# Mutating an antibody Fv against a defensin-like protein

The target is a defensin-like protein from Acorus calamus.

Target sequence: MEAKRAVMFMFLVIFVSWGTMKAEASPCVVESSVFKPPCLDSSSCKATCIKYDCAFDGGCGGGSDPQCFCYKRTC

Starting Fv, numbered sequentially along each chain: VH: QVQLVQSGAEVKKPGSSVKVSCRASGGSRRNIYISWVRQAPGQGLEWMGGINVNYGRPHYAQKFQGRVTITADASTSTAYMELSSLRSEDTAVYYCARDQLTFDSLRGSLHSAMAYWGQGTLVTVSS VL: AIRMTQSPSSVSASVGDRVTITCRASQSISSKLAWYQQKPGKAPKLLIYSASTLQSGVPSRFSGSGSGTDFTLTISSLQPEDFATYYCQQNFGVSDTFGPGTKVDIK

Here is the predicted structure of the unmutated complex.
Amino acid sequence: MEAKRAVMFMFLVIFVSWGTMKAEASPCVVESSVFKPPCLDSSSCKATCIKYDCAFDGGCGGGSDPQCFCYKRTC
Amino acid sequence: QVQLVQSGAEVKKPGSSVKVSCRASGGSRRNIYISWVRQAPGQGLEWMGGINVNYGRPHYAQKFQGRVTITADASTSTAYMELSSLRSEDTAVYYCARDQLTFDSLRGSLHSAMAYWGQGTLVTVSS
Amino acid sequence: AIRMTQSPSSVSASVGDRVTITCRASQSISSKLAWYQQKPGKAPKLLIYSASTLQSGVPSRFSGSGSGTDFTLTISSLQPEDFATYYCQQNFGVSDTFGPGTKVDIK
Repeated sequence: MEAKRAVMFMFLVIFVSWGTMKAEASPCVVESSVFKPPCLDSSSCKATCIKYDCAFDGGCGGGSDPQCFCYKRTC
Repeated sequence: QVQLVQSGAEVKKPGSSVKVSCRASGGSRRNIYISWVRQAPGQGLEWMGGINVNYGRPHYAQKFQGRVTITADASTSTAYMELSSLRSEDTAVYYCARDQLTFDSLRGSLHSAMAYWGQGTLVTVSS
Repeated sequence: AIRMTQSPSSVSASVGDRVTITCRASQSISSKLAWYQQKPGKAPKLLIYSASTLQSGVPSRFSGSGSGTDFTLTISSLQPEDFATYYCQQNFGVSDTFGPGTKVDIK
């Protein structure tokens, strides 16, 4: 009886952790609403995204016309 | 034109809390970032933290982490700063300030500066 | 955290003098530096942003220069109304830091 309860508890913890990992694996990436191109300073872009775009990270991206992209938990 | 109006002066006992308000009016209602800056008598300016009013997301100076709570009401464009466990060294004028954003196209970066300031709120902590 | 220093801590000067105030950051902040003037009993006033750009309505006798770690504020011809304390401020990251201030007294 107790060994079955312990095994069930361990499976519950593993499944919850796995579900949490899946939710975190797909962040929204959007262009900053504030940072105008060109984006040549990724540390400035990151600070802008966190401060003004409700993001947790950011960086300059794109080829010949770099833009500031913000990484948000939800769009 | 942007204006910031703060709540009135307060006298507090040690160990209590104070909550100061800052209402922004004029200018864009988007991208409102309010900082809180204090100045003890005869001392310099000290940044405490700030908040994006539109998202309600605060940021704190490490020195004040755990004692200061910064909140906002987007519908009234108002920011609040609450400082708990007050001590006599918390006697200061507390300012709110709103950022002005400027794009630097040459460097491809964004600059900010506190262009708009409230009138200040004197908080006196005494026994 | 980025530490900011200012020099000198105070200066006495005559009307018409050129006054130079320096500000140093503990790491490169590019040009993300502002200068503020504060008179006794008043809120600070923005003078210079982006290290060298004059804020609207600020007299042209004020100028700023520098990038990286070393910055200067210059008052080309000191006026009686320039008696005040001057602060630099970095805004490179999310956290801001002010310099300790430089008090300018008129002789």

All structures and outcomes here come from computation, and none has been measured in an experiment.

## H:D99N

Problem: With H: and L: marking the antibody's heavy and light chains, and target residues left unprefixed, the starting design is the first baseline. What does H:D99N in CDR-H3 do?

Solution: Predicted affinity is much lower. H:D99 forms a salt bridge with K51 and a hydrogen bond to Y52, whereas the mutant has no reliable pose. Asparagine keeps the size but drops the charge, which suggests that K51 needs an acidic partner.

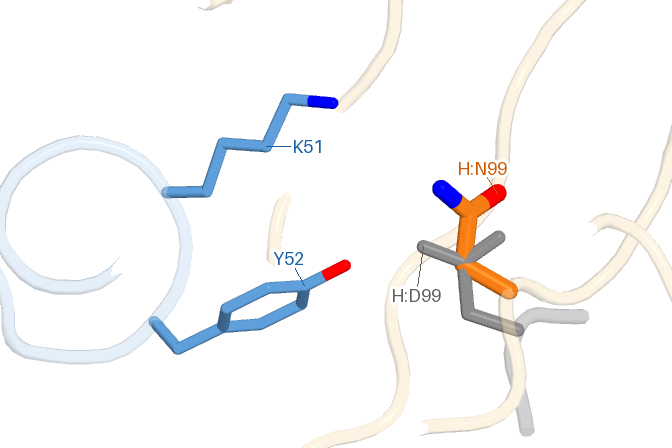
H:D99N beside K51 and Y52, with the old side chain gray, the new one orange and target residues blue. Throughout, dashed lines are the polar contacts of just the one model drawn; only those that persist from model to model count as bonds in the text.

## H:S109G

Problem: How does the baseline respond when H:S109G removes a side chain from CDR-H3?

Solution: The mutant has lower predicted affinity. Serine rests against D41, while glycine makes a backbone hydrogen bond with K36. Other contacts appear, including a salt bridge from L:D96 to K51, but H:G108 loses its backbone bond with L40 and H:F103 leaves F35 and P37. The more flexible loop probably settles in a less favorable arrangement.

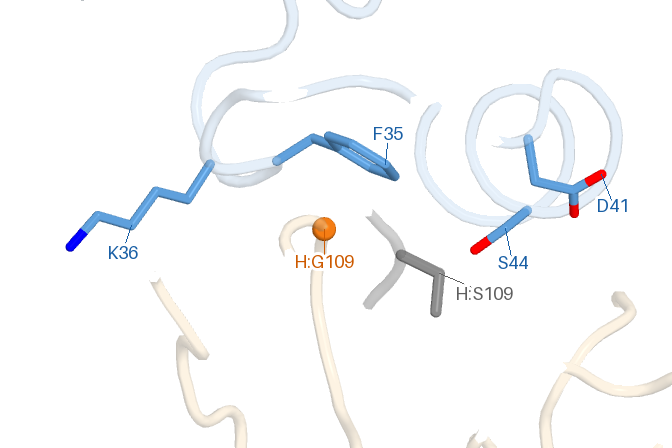
H:S109G with target residues F35, K36, D41 and S44.

## H:G108A, H:S109R and L:F92Y

Problem: What happens when H:G108A and H:S109R in CDR-H3 are combined with L:F92Y in CDR-L3?

Solution: Predicted affinity falls far below the baseline. Originally H:G108 bonds backbone to backbone with L40, H:S109 lies against D41, and L:F92 against S43. The mutant cannot be placed with confidence. Larger residues may crowd this patch, but no single mutation can be blamed.

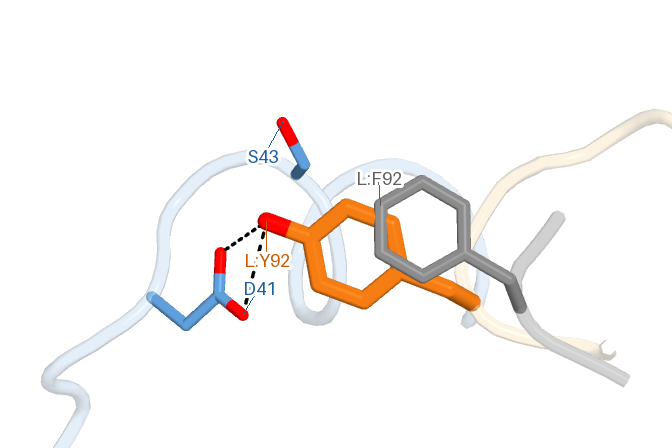
L:F92Y with target residues D41 and S43.

## H:G108R

Problem: What is the effect of H:G108R alone?

Solution: Much lower affinity is predicted. Glycine brings its backbone within hydrogen-bonding reach of L40, and with arginine no dependable pose emerges. The close approach may require glycine's small size or conformational freedom, a reading that also fits the mutant containing H:G108A.

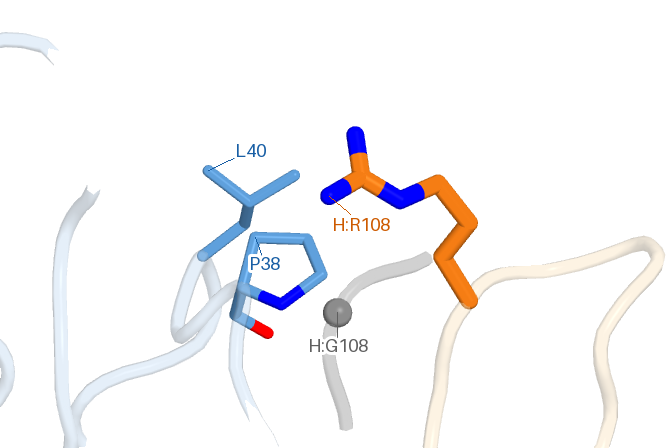
H:G108R laid onto the baseline's pose, with target residues P38 and L40.

## L:V94E

Problem: L:V94E puts an acid into CDR-L3. How does the mutant compare?

Solution: Its predicted affinity is far lower. Valine packs against I50 on the target's helix, a pairing of nonpolar side chains. The glutamate mutant's placement is uncertain, but burying a charge against isoleucine would plausibly cost hydration with little in return.

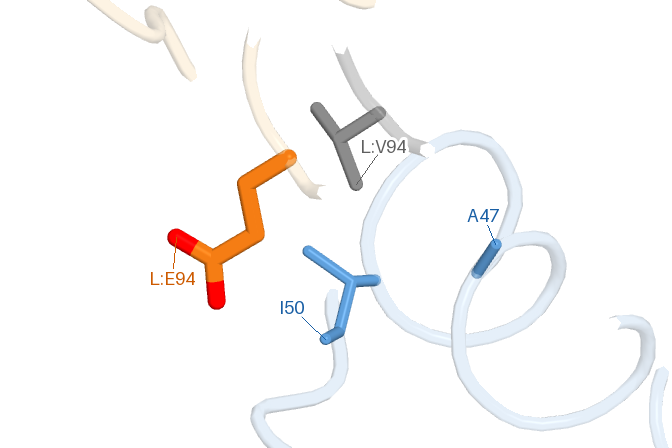
L:V94E with target residues A47 and I50.

## H:Y55R, H:R57N and H:F103Y

Problem: What follows from H:Y55R and H:R57N in CDR-H2, together with H:F103Y in CDR-H3?

Solution: The combination leaves predicted affinity much lower. In the baseline, H:Y55 covers D53 and C54, H:R57 donates a hydrogen bond to the A55 backbone, and H:F103 lies along the loop from F35 to P38. With three changes and no trustworthy pose, the cause remains open.

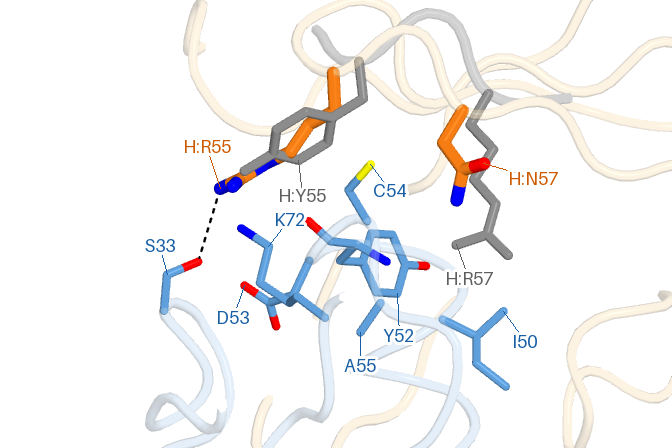
H:Y55R and H:R57N with target residues S33, I50, Y52, D53, C54, A55 and K72.

## H:Y33H

Problem: H:Y33H exchanges one ring for another in CDR-H1. Does it matter?

Solution: Yes, predicted affinity is sharply lower. Tyrosine packs against K51 and Y52, and the histidine mutant yields no convincing pose. Its smaller, more polar ring probably offers too little surface to the lysine's carbon chain and the neighboring tyrosine.

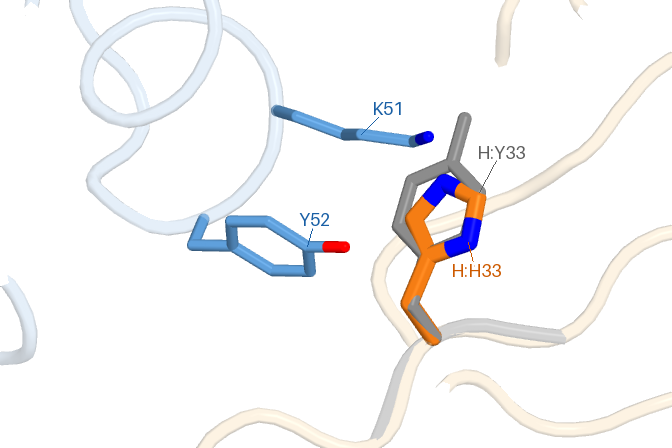
H:Y33H with target residues K51 and Y52.

## H:N31K, H:F103Y and H:R107Y

Problem: How does H:N31K in CDR-H1 fare alongside H:F103Y and H:R107Y in CDR-H3?

Solution: Predicted affinity comes out lower. H:K31 packs against V34 and Y52, which asparagine only grazes. H:Y103 keeps K36 and hydrogen-bonds to the P37 backbone, but gives up phenylalanine's packing on F35, P37 and P38. H:Y107 brushes L40, where arginine brushes both L40 and D41. Lost nonpolar packing may outweigh the gains, though the mutations are not separated.

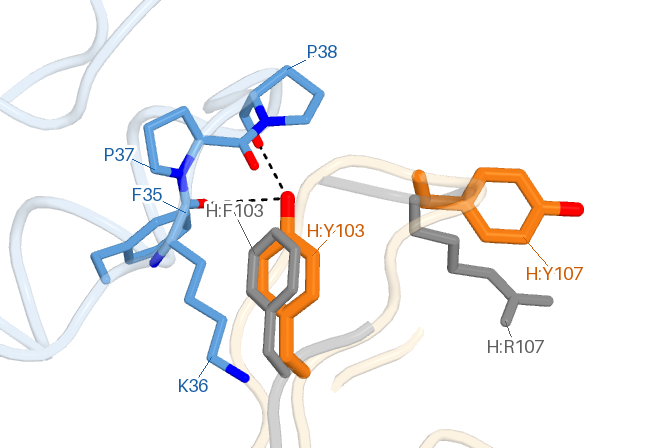
H:F103Y and H:R107Y with target residues F35, K36, P37 and P38.

## H:R57K, H:S112D and L:F92L

Problem: What comes of joining H:R57K in CDR-H2, H:S112D in CDR-H3 and L:F92L in CDR-L3?

Solution: Predicted affinity is higher, and all three mutations enter the baseline. H:K57 preserves the hydrogen bond to the A55 backbone. L:L92 only skims S43 and A47, whereas phenylalanine packs on S43. H:S112 hardly reaches K51, but aspartate forms a salt bridge with it and a hydrogen bond to Y52. These new polar contacts are a plausible explanation, although no mutant isolates them.

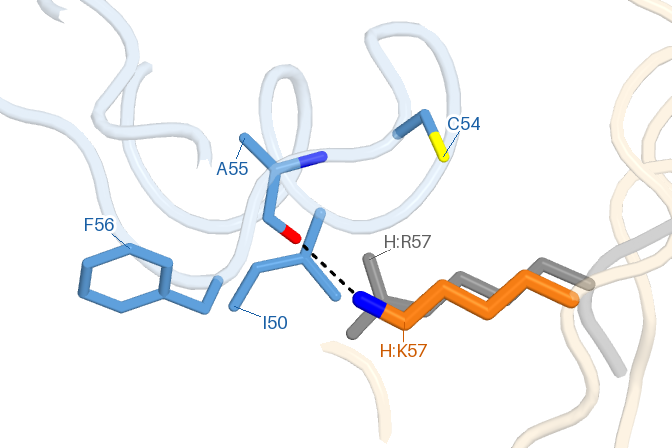
H:R57K with target residues I50, C54, A55 and F56.

## H:Y33W

Problem: On this baseline, what does the larger ring of H:Y33W do?

Solution: Predicted affinity is about the same, so tyrosine stays. Both rings pack against K51 and Y52. Elsewhere, L:K32 gains a hydrogen bond to S44 and H:D99 loses one to Y52. Taken with the histidine mutant, this suggests that a broad aromatic face matters here, and that tyrosine supplies enough.

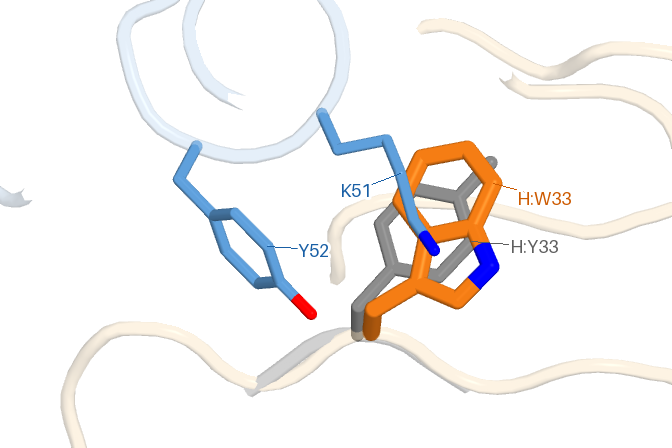
H:Y33W with target residues K51 and Y52.

## H:D99N with H:D112 present

Problem: What does H:D99N do now that the baseline carries H:D112?

Solution: This time predicted affinity hardly changes, and the mutation is not kept. The salt bridge to K51 and hydrogen bond to Y52 give way to faint contacts, while H:D112 gains packing against Y52. H:D112 probably provides the charge that the first H:D99N mutant lacks, showing how a mutation's effect can depend on its neighbors.

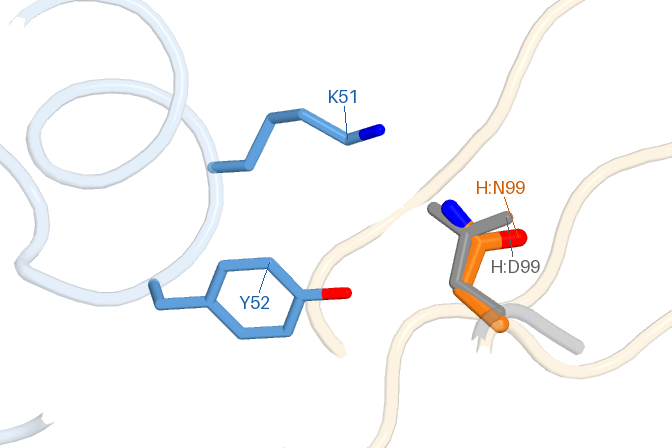
H:D99N on the updated baseline, with target residues K51 and Y52.

## H:H111W

Problem: How does the bulk added to CDR-H3 by H:H111W affect the design?

Solution: Predicted affinity stays level, and the baseline is retained. Neither histidine nor tryptophan makes a lasting contact with the target, so the extra surface apparently goes unused.

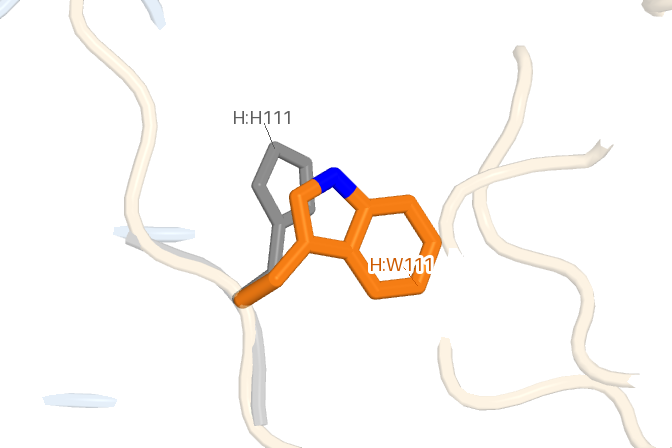
H:H111W, with no target residue near enough to be drawn.

## L:K32Y

Problem: L:K32Y replaces a positive charge in CDR-L1 with a ring. What is the result?

Solution: The mutant roughly matches the baseline in predicted affinity and is not adopted. Lysine's salt bridge with D41 becomes a hydrogen bond, and tyrosine also packs against D41 and S44, while H:S109 loses its packing on D41. The gains and losses seem to cancel.

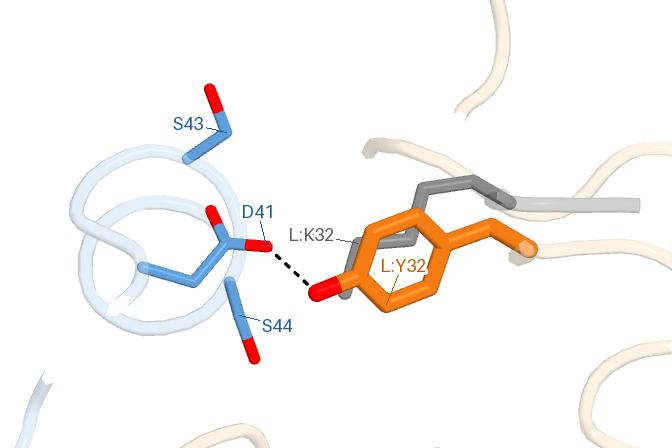
L:K32Y with target residues D41, S43 and S44.

## H:L110A

Problem: What happens when H:L110A shortens a nonpolar side chain in CDR-H3?

Solution: Higher affinity is predicted, and the mutant becomes the baseline. Alanine gives up leucine's contact with V34 but keeps the packing on F35 and the backbone hydrogen bond to S44. H:D112 gains packing against Y52, while H:D99 loses its hydrogen bond there. A smaller residue may let the loop sit more comfortably, though the contacts do not establish this.

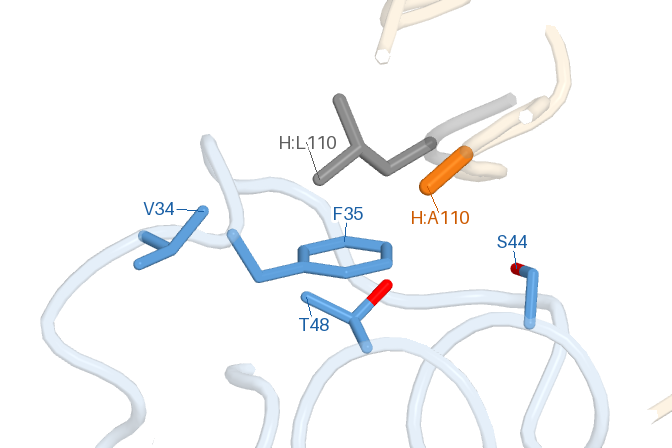
H:L110A with target residues V34, F35, S44 and T48.

## H:D99H

Problem: How does H:D99H fare on the baseline containing H:A110 and H:D112?

Solution: Predicted affinity is higher, so the mutation is kept. Aspartate's salt bridge with K51 disappears, histidine only lightly touches K51 and Y52, and H:Y55 loses packing on Y52. These contacts do not explain the gain. H:D112 still pairs with K51, which probably makes a second acid dispensable.

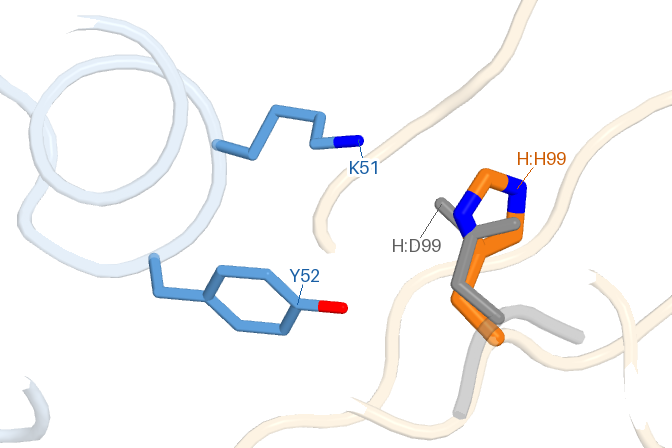
H:D99H with target residues K51 and Y52.

## The resulting design

The best design carries H:R57K, H:D99H, H:L110A, H:S112D and L:F92L. Its interface is modelled with confidence, and its predicted affinity is much higher than at the start.

Final sequences: VH: QVQLVQSGAEVKKPGSSVKVSCRASGGSRRNIYISWVRQAPGQGLEWMGGINVNYGKPHYAQKFQGRVTITADASTSTAYMELSSLRSEDTAVYYCARHQLTFDSLRGSAHDAMAYWGQGTLVTVSS VL: AIRMTQSPSSVSASVGDRVTITCRASQSISSKLAWYQQKPGKAPKLLIYSASTLQSGVPSRFSGSGSGTDFTLTISSLQPEDFATYYCQQNLGVSDTFGPGTKVDIK

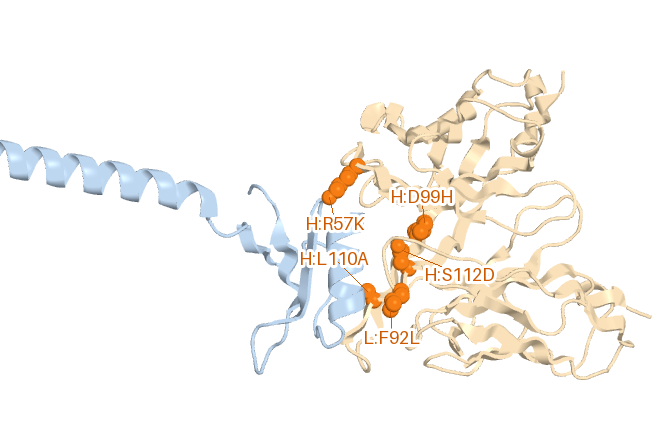
The final complex, with the target pale blue, the binder pale orange and the mutated side chains as orange spheres.

## What this target wants from a binder

The predictions favor an interface centered on K51 and Y52, with an acid at H:112, a broad aromatic ring at H:33, and further packing from H:L101. Nearby, they favor nonpolar L:V94 against I50. The better designs also retain H:Y55 over D53 and C54, a long hydrogen-bond donor at H:57 for the A55 backbone, and H:N52 bonded to the K51 backbone.

Along the target loop from V34 to D41, the favored CDR-H3 has phenylalanine at H:103, glycine at H:108, serine at H:109 and a small alanine at H:110. D41 accepts either lysine or tyrosine at L:32.

The predictions argue against leaving K51 without an acidic partner, placing an acid against I50, shrinking the H:33 ring to histidine, enlarging H:G108 or removing the H:S109 side chain.